Interviewer: What surface does the binder cover on our target, the bacterial Activator of Hsp90 ATPase homologue 1/2-like C-terminal domain-containing protein?

Target: MSGTSHSTFSSDRIYPVAPAELFSAFSQAERKRRWFVEGEGWQVDEFAADFRPGGSERSSFRFGGGASYSNDTTYLDIVPDKRIVFAYVMATEGKPFSASLATIEFVAEGKGTRLVYAEQAAYLDSDNAEAQTADRKAGWAELLEALARHLDETAG

Starting minibinder: SLVRPLMRMLSIAAGSNGSEAYKVIQQFRQMLEDPEFTKGKSDEELMEAFRQVMRQVEEVERNKQ

Co-folded model of the target and the binder:
Amino acid sequence: MSGTSHSTFSSDRIYPVAPAELFSAFSQAERKRRWFVEGEGWQVDEFAADFRPGGSERSSFRFGGGASYSNDTTYLDIVPDKRIVFAYVMATEGKPFSASLATIEFVAEGKGTRLVYAEQAAYLDSDNAEAQTADRKAGWAELLEALARHLDETAG
Amino acid sequence: SLVRPLMRMLSIAAGSNGSEAYKVIQQFRQMLEDPEFTKGKSDEELMEAFRQVMRQVEEVERNKQ
Repeated sequence: MSGTSHSTFSSDRIYPVAPAELFSAFSQAERKRRWFVEGEGWQVDEFAADFRPGGSERSSFRFGGGASYSNDTTYLDIVPDKRIVFAYVMATEGKPFSASLATIEFVAEGKGTRLVYAEQAAYLDSDNAEAQTADRKAGWAELLEALARHLDETAG
Repeated sequence: SLVRPLMRMLSIAAGSNGSEAYKVIQQFRQMLEDPEFTKGKSDEELMEAFRQVMRQVEEVERNKQ
């Protein structure tokens, strides 16, 4: 049995909206659903969020009729318009494969906002943490690009 | 085009499988980045290619037993 491996990464991205507007894309469940789980090829089986310290977010989804994945989140600390700290577990077909602590910071920068994402992850039953970290970072980059498109579509 | 949605899905699949299946997933990811592979392919063809890759991943994972 492979053990648990651990990693950390961070990334940031500037969005052309004020901190409160960017923050609302995370705090409003209907907005988050649109950029976080919906998309071409994806089927959303569940999305429900209770955005408060101690609240839960459940999501489950599949792509092209394939295996089911879930992303289950517990919110740990929330400072409106400034910071979200959460833990999340990803599973496939009910089997967890990673658990993470994540921090999102919203830093005003000119008329926009720099979003800073940091994550510490445990990869369960894995012997390839470096590759899994690169893939997790790439997956979040795709999500943050989807967020940018969402903000652009709603700016009208 | 399904290329960007597939890239996101493959990042998730890579994180949920062992190291041998990871190699299969990364080979397909590299193919999706190659314009010669994706040129002229419909979304249906890309989805079928993805399903074939995931069947190979399942076979690799099963053979670990």

Designer: It covers a largely aromatic patch, including the target's Trp42, Phe63, Tyr69 and Met90, bordered by Glu40 in a loop and the helical Asp135 and Glu142. All structures and binding changes here are computed predictions, not observations.

Interviewer: Consider L2R/I12R/A13G/F50L in the binder. Does it raise, lower or preserve predicted binding?

Designer: Originally, Leu2 meets target Glu40, Ile12 rests against target Trp42, Tyr69 and Met90, Ala13 grazes that tyrosine, and Phe50 meets target Phe63. The mutant lowers predicted binding sharply and cannot be placed reliably. Burying arginine among aromatics may be costly, but no edit is isolated.

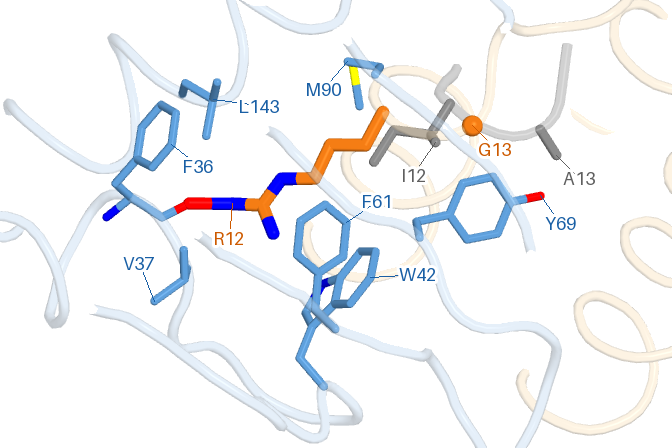
I12R/A13G near target Trp42, Tyr69 and Met90, with old side chains gray, new ones orange and target residues blue. Throughout, dashed lines are the polar contacts of just the one model drawn; some don't hold up in repeat predictions, and the text doesn't count them.

Interviewer: Binder Tyr22 lies against target Ala131 and Asp135. Does Y22R enhance predicted affinity?

Designer: Yes, and it becomes the working design, the basis for further edits and comparisons. Arginine keeps the Ala131 contact and forms a salt bridge with Asp135. Complementing that charge probably explains the gain.

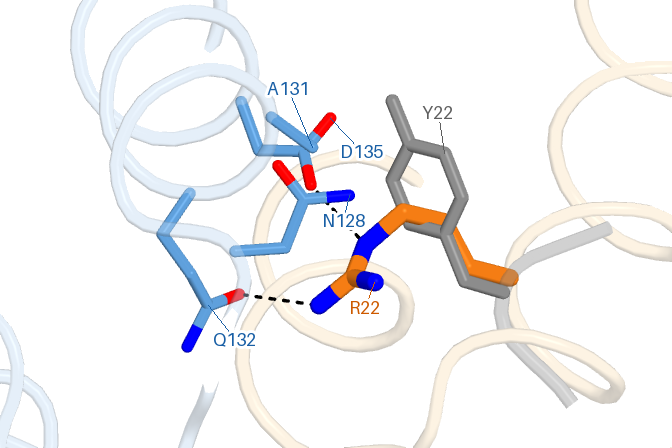
Y22R beside target Ala131 and Asp135.

Interviewer: Binder Leu2 touches target Glu40. Is L2F predicted to bind worse than the working design?

Designer: Yes, worse. The ring also reaches target Gly41 and Phe63, but binder Pro5 loses its contact with Phe63. The larger side chain may gain its place at a neighbour's expense.

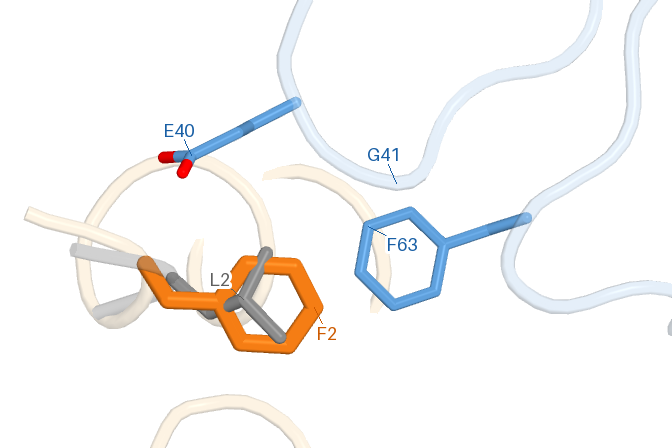
L2F beside target Glu40, Gly41 and Phe63.

Interviewer: What does L2V/M9I/A14K/M47E do to predicted binding?

Designer: Besides Leu2, this replaces Met9, against target Trp42, Phe63 and Tyr69; Ala14, against target Asp135; and Met47, against target Phe63 and Gly64. Predicted binding falls steeply. With no dependable placement, contacts cannot tell us why.

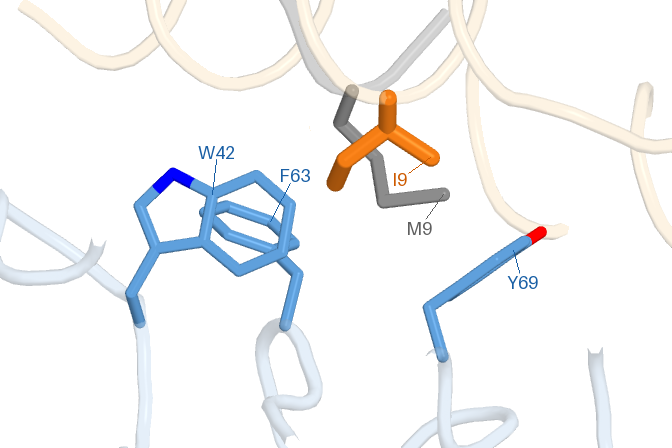
M9I among target Trp42, Phe63 and Tyr69.

Interviewer: In the working design, Ile12 contacts target Tyr69 and Met90. Does I12Q improve modelled affinity?

Designer: No, it is greatly diminished. Glutamine touches the same residues, so the likely problem is chemistry: a polar amide gives up water to enter a hydrophobic site, with little compensation.

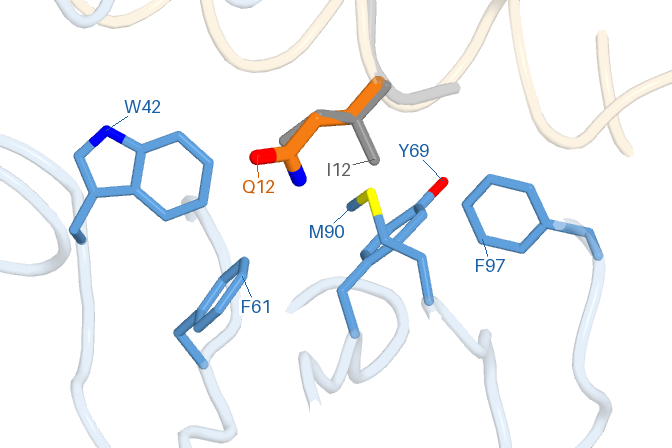
I12Q near target Tyr69 and Met90.

Interviewer: Is R4Q/M7N/A14S/G15F expected to bind less well?

Designer: Binder Arg4 forms a salt bridge with target Glu142, which binder Met7 also touches. Ala14 meets target Asp135, and Gly15's backbone hydrogen-bonds to target Gln132. The prediction is far worse. The new serine hydrogen-bonds to Asp135 and the phenylalanine reaches target Met90 and Phe97, but the Glu142 bridge disappears and binder Ile12 loses Met90. Those losses may outweigh the additions.

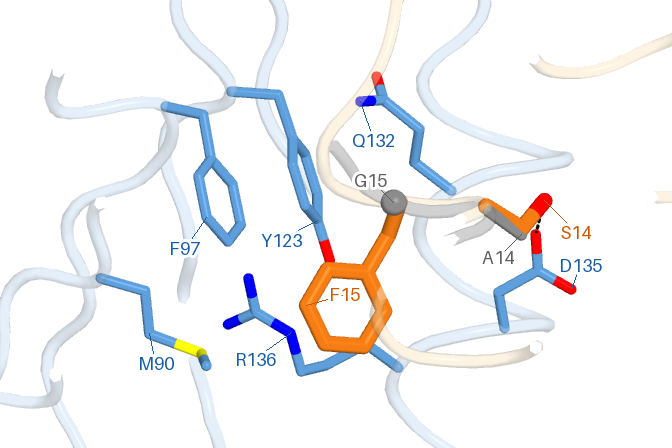
G15F/A14S near target Met90, Phe97, Gln132 and Asp135.

Interviewer: Take R8Y/A14R/M47V/R51L. Does computed binding rise, fall or hold?

Designer: Binder Arg8 and Arg51 hydrogen-bond to the target backbone at Phe36 and Gly64 respectively, while Ala14 and Met47 sit as before. Computed binding falls a long way. Both backbone bonds vanish, and binder Arg14 gains a salt bridge to target Asp135 while binder Arg22 loses its own. Any of these changes could contribute.

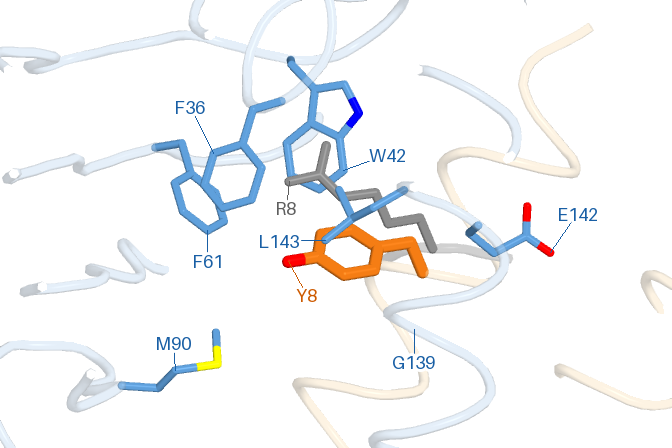
R8Y near target Phe36, Trp42 and Glu142.

Interviewer: Binder Met9 spans target Trp42, Phe63 and Tyr69. Does M9A enhance predicted affinity?

Designer: No, it is comparable, and methionine stays. Alanine still touches Trp42 and Phe63, while binder Ser11 picks up target Ala138 and binder Ile12 loses target Met90. The long side chain appears dispensable.

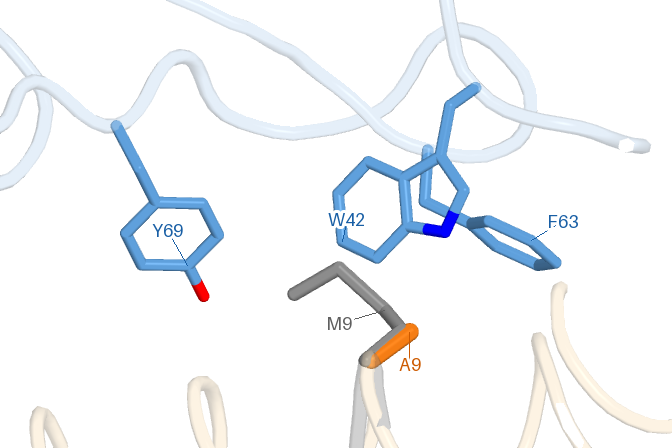
M9A beside target Trp42, Phe63 and Tyr69.

Interviewer: Is L2F/S16P/S42T/D43N predicted to be a weaker binder?

Designer: Binder Leu2 and Asp43 adjoin target Glu40, the aspartate bringing like charges together. Ser16 hydrogen-bonds to target Tyr69, and binder Ser42 has no lasting contact. Predicted binding is equivalent, so nothing is kept. The new asparagine hydrogen-bonds to Glu40 and the phenylalanine reaches target Phe63, while proline gives up the Tyr69 bond and touches target Thr92. Gains and losses may cancel.

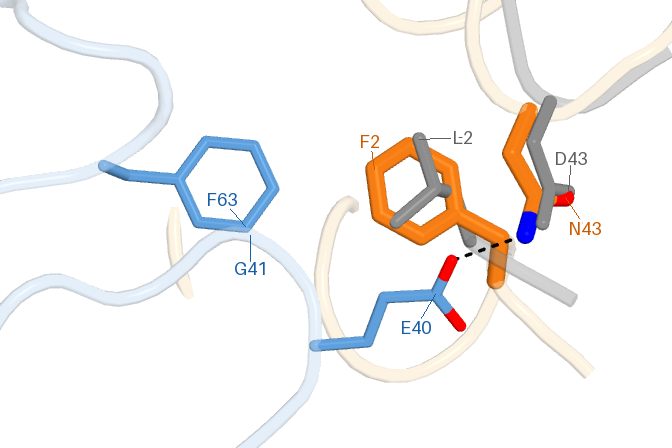
L2F/D43N near target Glu40 and Phe63.

Interviewer: Consider R51Q, where arginine hydrogen-bonds to the backbone of target Gly64. Does it raise, lower or preserve modelled binding?

Designer: It preserves it, and arginine stays. Glutamine makes the same bond, suggesting that a positive charge is unnecessary here.

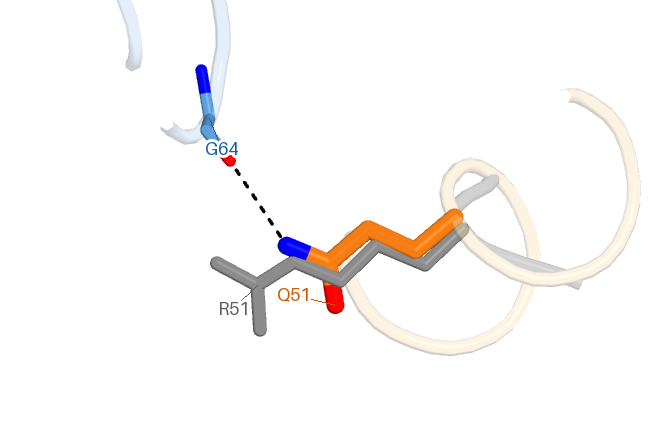
R51Q beside target Gly64.

Interviewer: Does S1N/R4K/M7Y/F50L show higher computed affinity?

Designer: Binder Ser1 brushes target Glu40, Arg4 and Met7 engage target Glu142, and Phe50 meets target Phe63. Computed affinity is much diminished. Leucine retains Phe63, but lysine fails to keep the salt bridge and tyrosine finds no stable partner. Binder Ser16 and Arg51 also lose their hydrogen bonds, hinting at a wider shift.

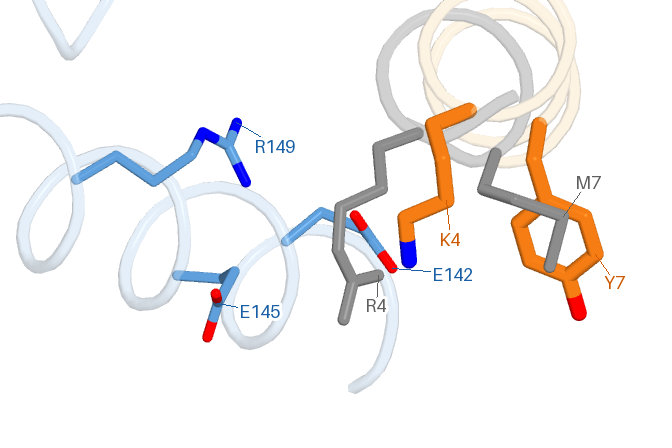
R4K/M7Y near target Glu142, Glu145 and Arg149.

Interviewer: Is S1A/R4H/R22L/Q26N worse in predicted binding?

Designer: Alongside Ser1 and Arg4, this replaces binder Arg22 and Gln26, which hold target Asp135 by a salt bridge and a hydrogen bond. It is predicted to be far worse. Alanine's backbone hydrogen-bonds to target Glu40 and histidine to target Glu142, but the replaced arginines' salt bridges and the glutamine's bond are gone. Poorer charge pairing is a plausible cause.

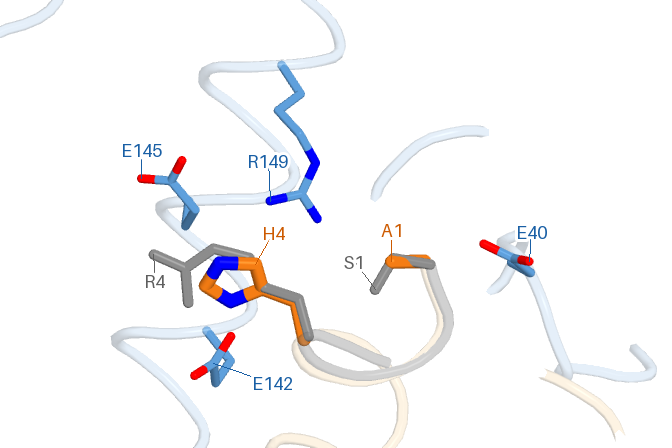
R4H/S1A near target Glu40 and Glu142.

Interviewer: And L2F/P5N/D43N/Q52E: does expected binding go up, go down or stay level?

Designer: Binder Leu2 and Asp43 sit by target Glu40, Pro5 touches target Glu40 and Phe63, and binder Gln52 has no regular partner. Expected binding goes up, and this mutant becomes the working design. Binder Asn5 hydrogen-bonds to Glu40's backbone and lies against target Trp42 and Phe63. Binder Asn43 replaces a repulsion with a hydrogen bond to Glu40, Phe2 reaches target Phe63, and Ile12 gains target Phe61. Since L2F/D43N also appears in a neutral mutant, P5N is a tempting explanation, but the other edits differ too.

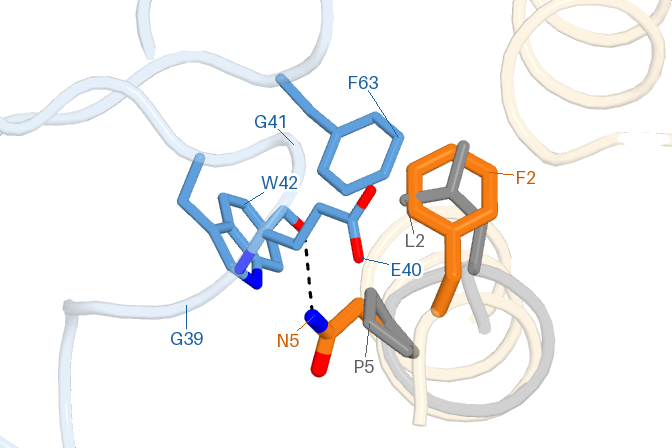
P5N/L2F near target Glu40, Trp42 and Phe63.

Interviewer: Binder Ile12 now nestles against target Phe61, Tyr69 and Met90. Does I12F enhance predicted affinity?

Designer: No, it is diminished. The ring adds target Trp42, but binder Arg8 loses its bond to the backbone of target Phe36. Extra bulk may disturb that neighbouring interaction.

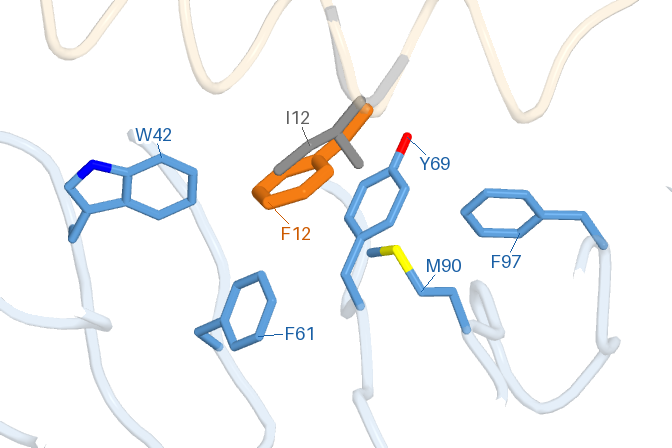
I12F among target Trp42, Phe61, Tyr69 and Met90.

Interviewer: Binder Asn5 bonds to target Glu40's backbone. Is N5D modelled to bind worse?

Designer: Yes, worse. Aspartate keeps the aromatic contacts and gains a salt bridge to target Arg149, yet loses the backbone bond. Its side chain cannot donate a hydrogen bond as asparagine's does, which probably matters here.

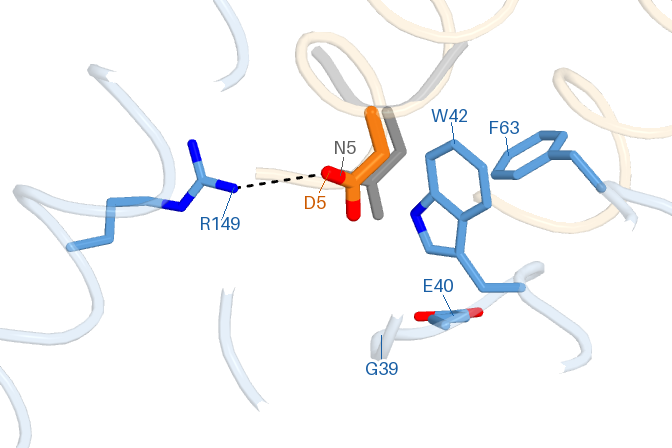
N5D near target Glu40, Trp42 and Arg149.

Interviewer: Consider L6K/S16D/R22K/F50L. How does predicted binding respond?

Designer: Binder Leu6 and Phe50 rest on target Phe63, Ser16 bonds to target Tyr69, and Arg22 pairs with target Asp135. Predicted binding drops greatly, and no trustworthy bound arrangement emerges. New charges beside aromatic residues may be responsible, though there are no contacts to confirm it.

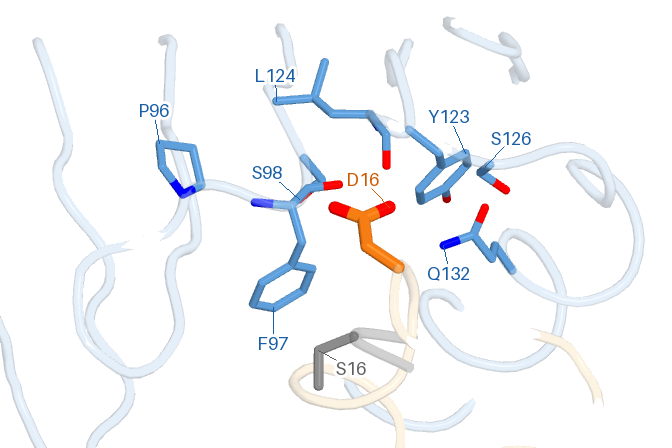
S16D, overlaid on the earlier design's pose, near target Phe97 and Gln132.

Interviewer: Which design comes out best?

Designer: The one carrying L2F/P5N/Y22R/D43N/Q52E, with a confidently modelled interface and far better predicted binding than the start.

Final sequence: SFVRNLMRMLSIAAGSNGSEARKVIQQFRQMLEDPEFTKGKSNEELMEAFREVMRQVEEVERNKQ

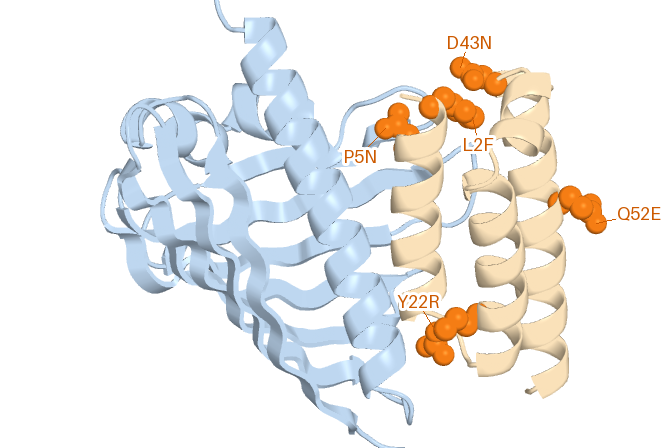
The final complex, with the target pale blue, the binder pale orange and side chains changed from the start as orange spheres.

Interviewer: What does this target want from a binder?

Designer: The predictions favor a medium-sized hydrophobic side chain at binder position 12, where isoleucine beats both glutamine and phenylalanine. Binder Leu6, Met47 and Phe50 cover target Phe63, although their individual worth is untested. Position 9 tolerates alanine, and position 51 glutamine.

Around that patch, they favor Arg22 facing target Asp135 and a neutral donor, Asn5, at target Glu40's backbone. Combined edits more tentatively support Asn43 beside target Glu40, Arg4 at target Glu142 and Arg8 at target Phe36's backbone. They argue against burying polar groups in the hydrophobic patch, putting aspartate at binder position 5, and adding bulk that displaces existing contacts.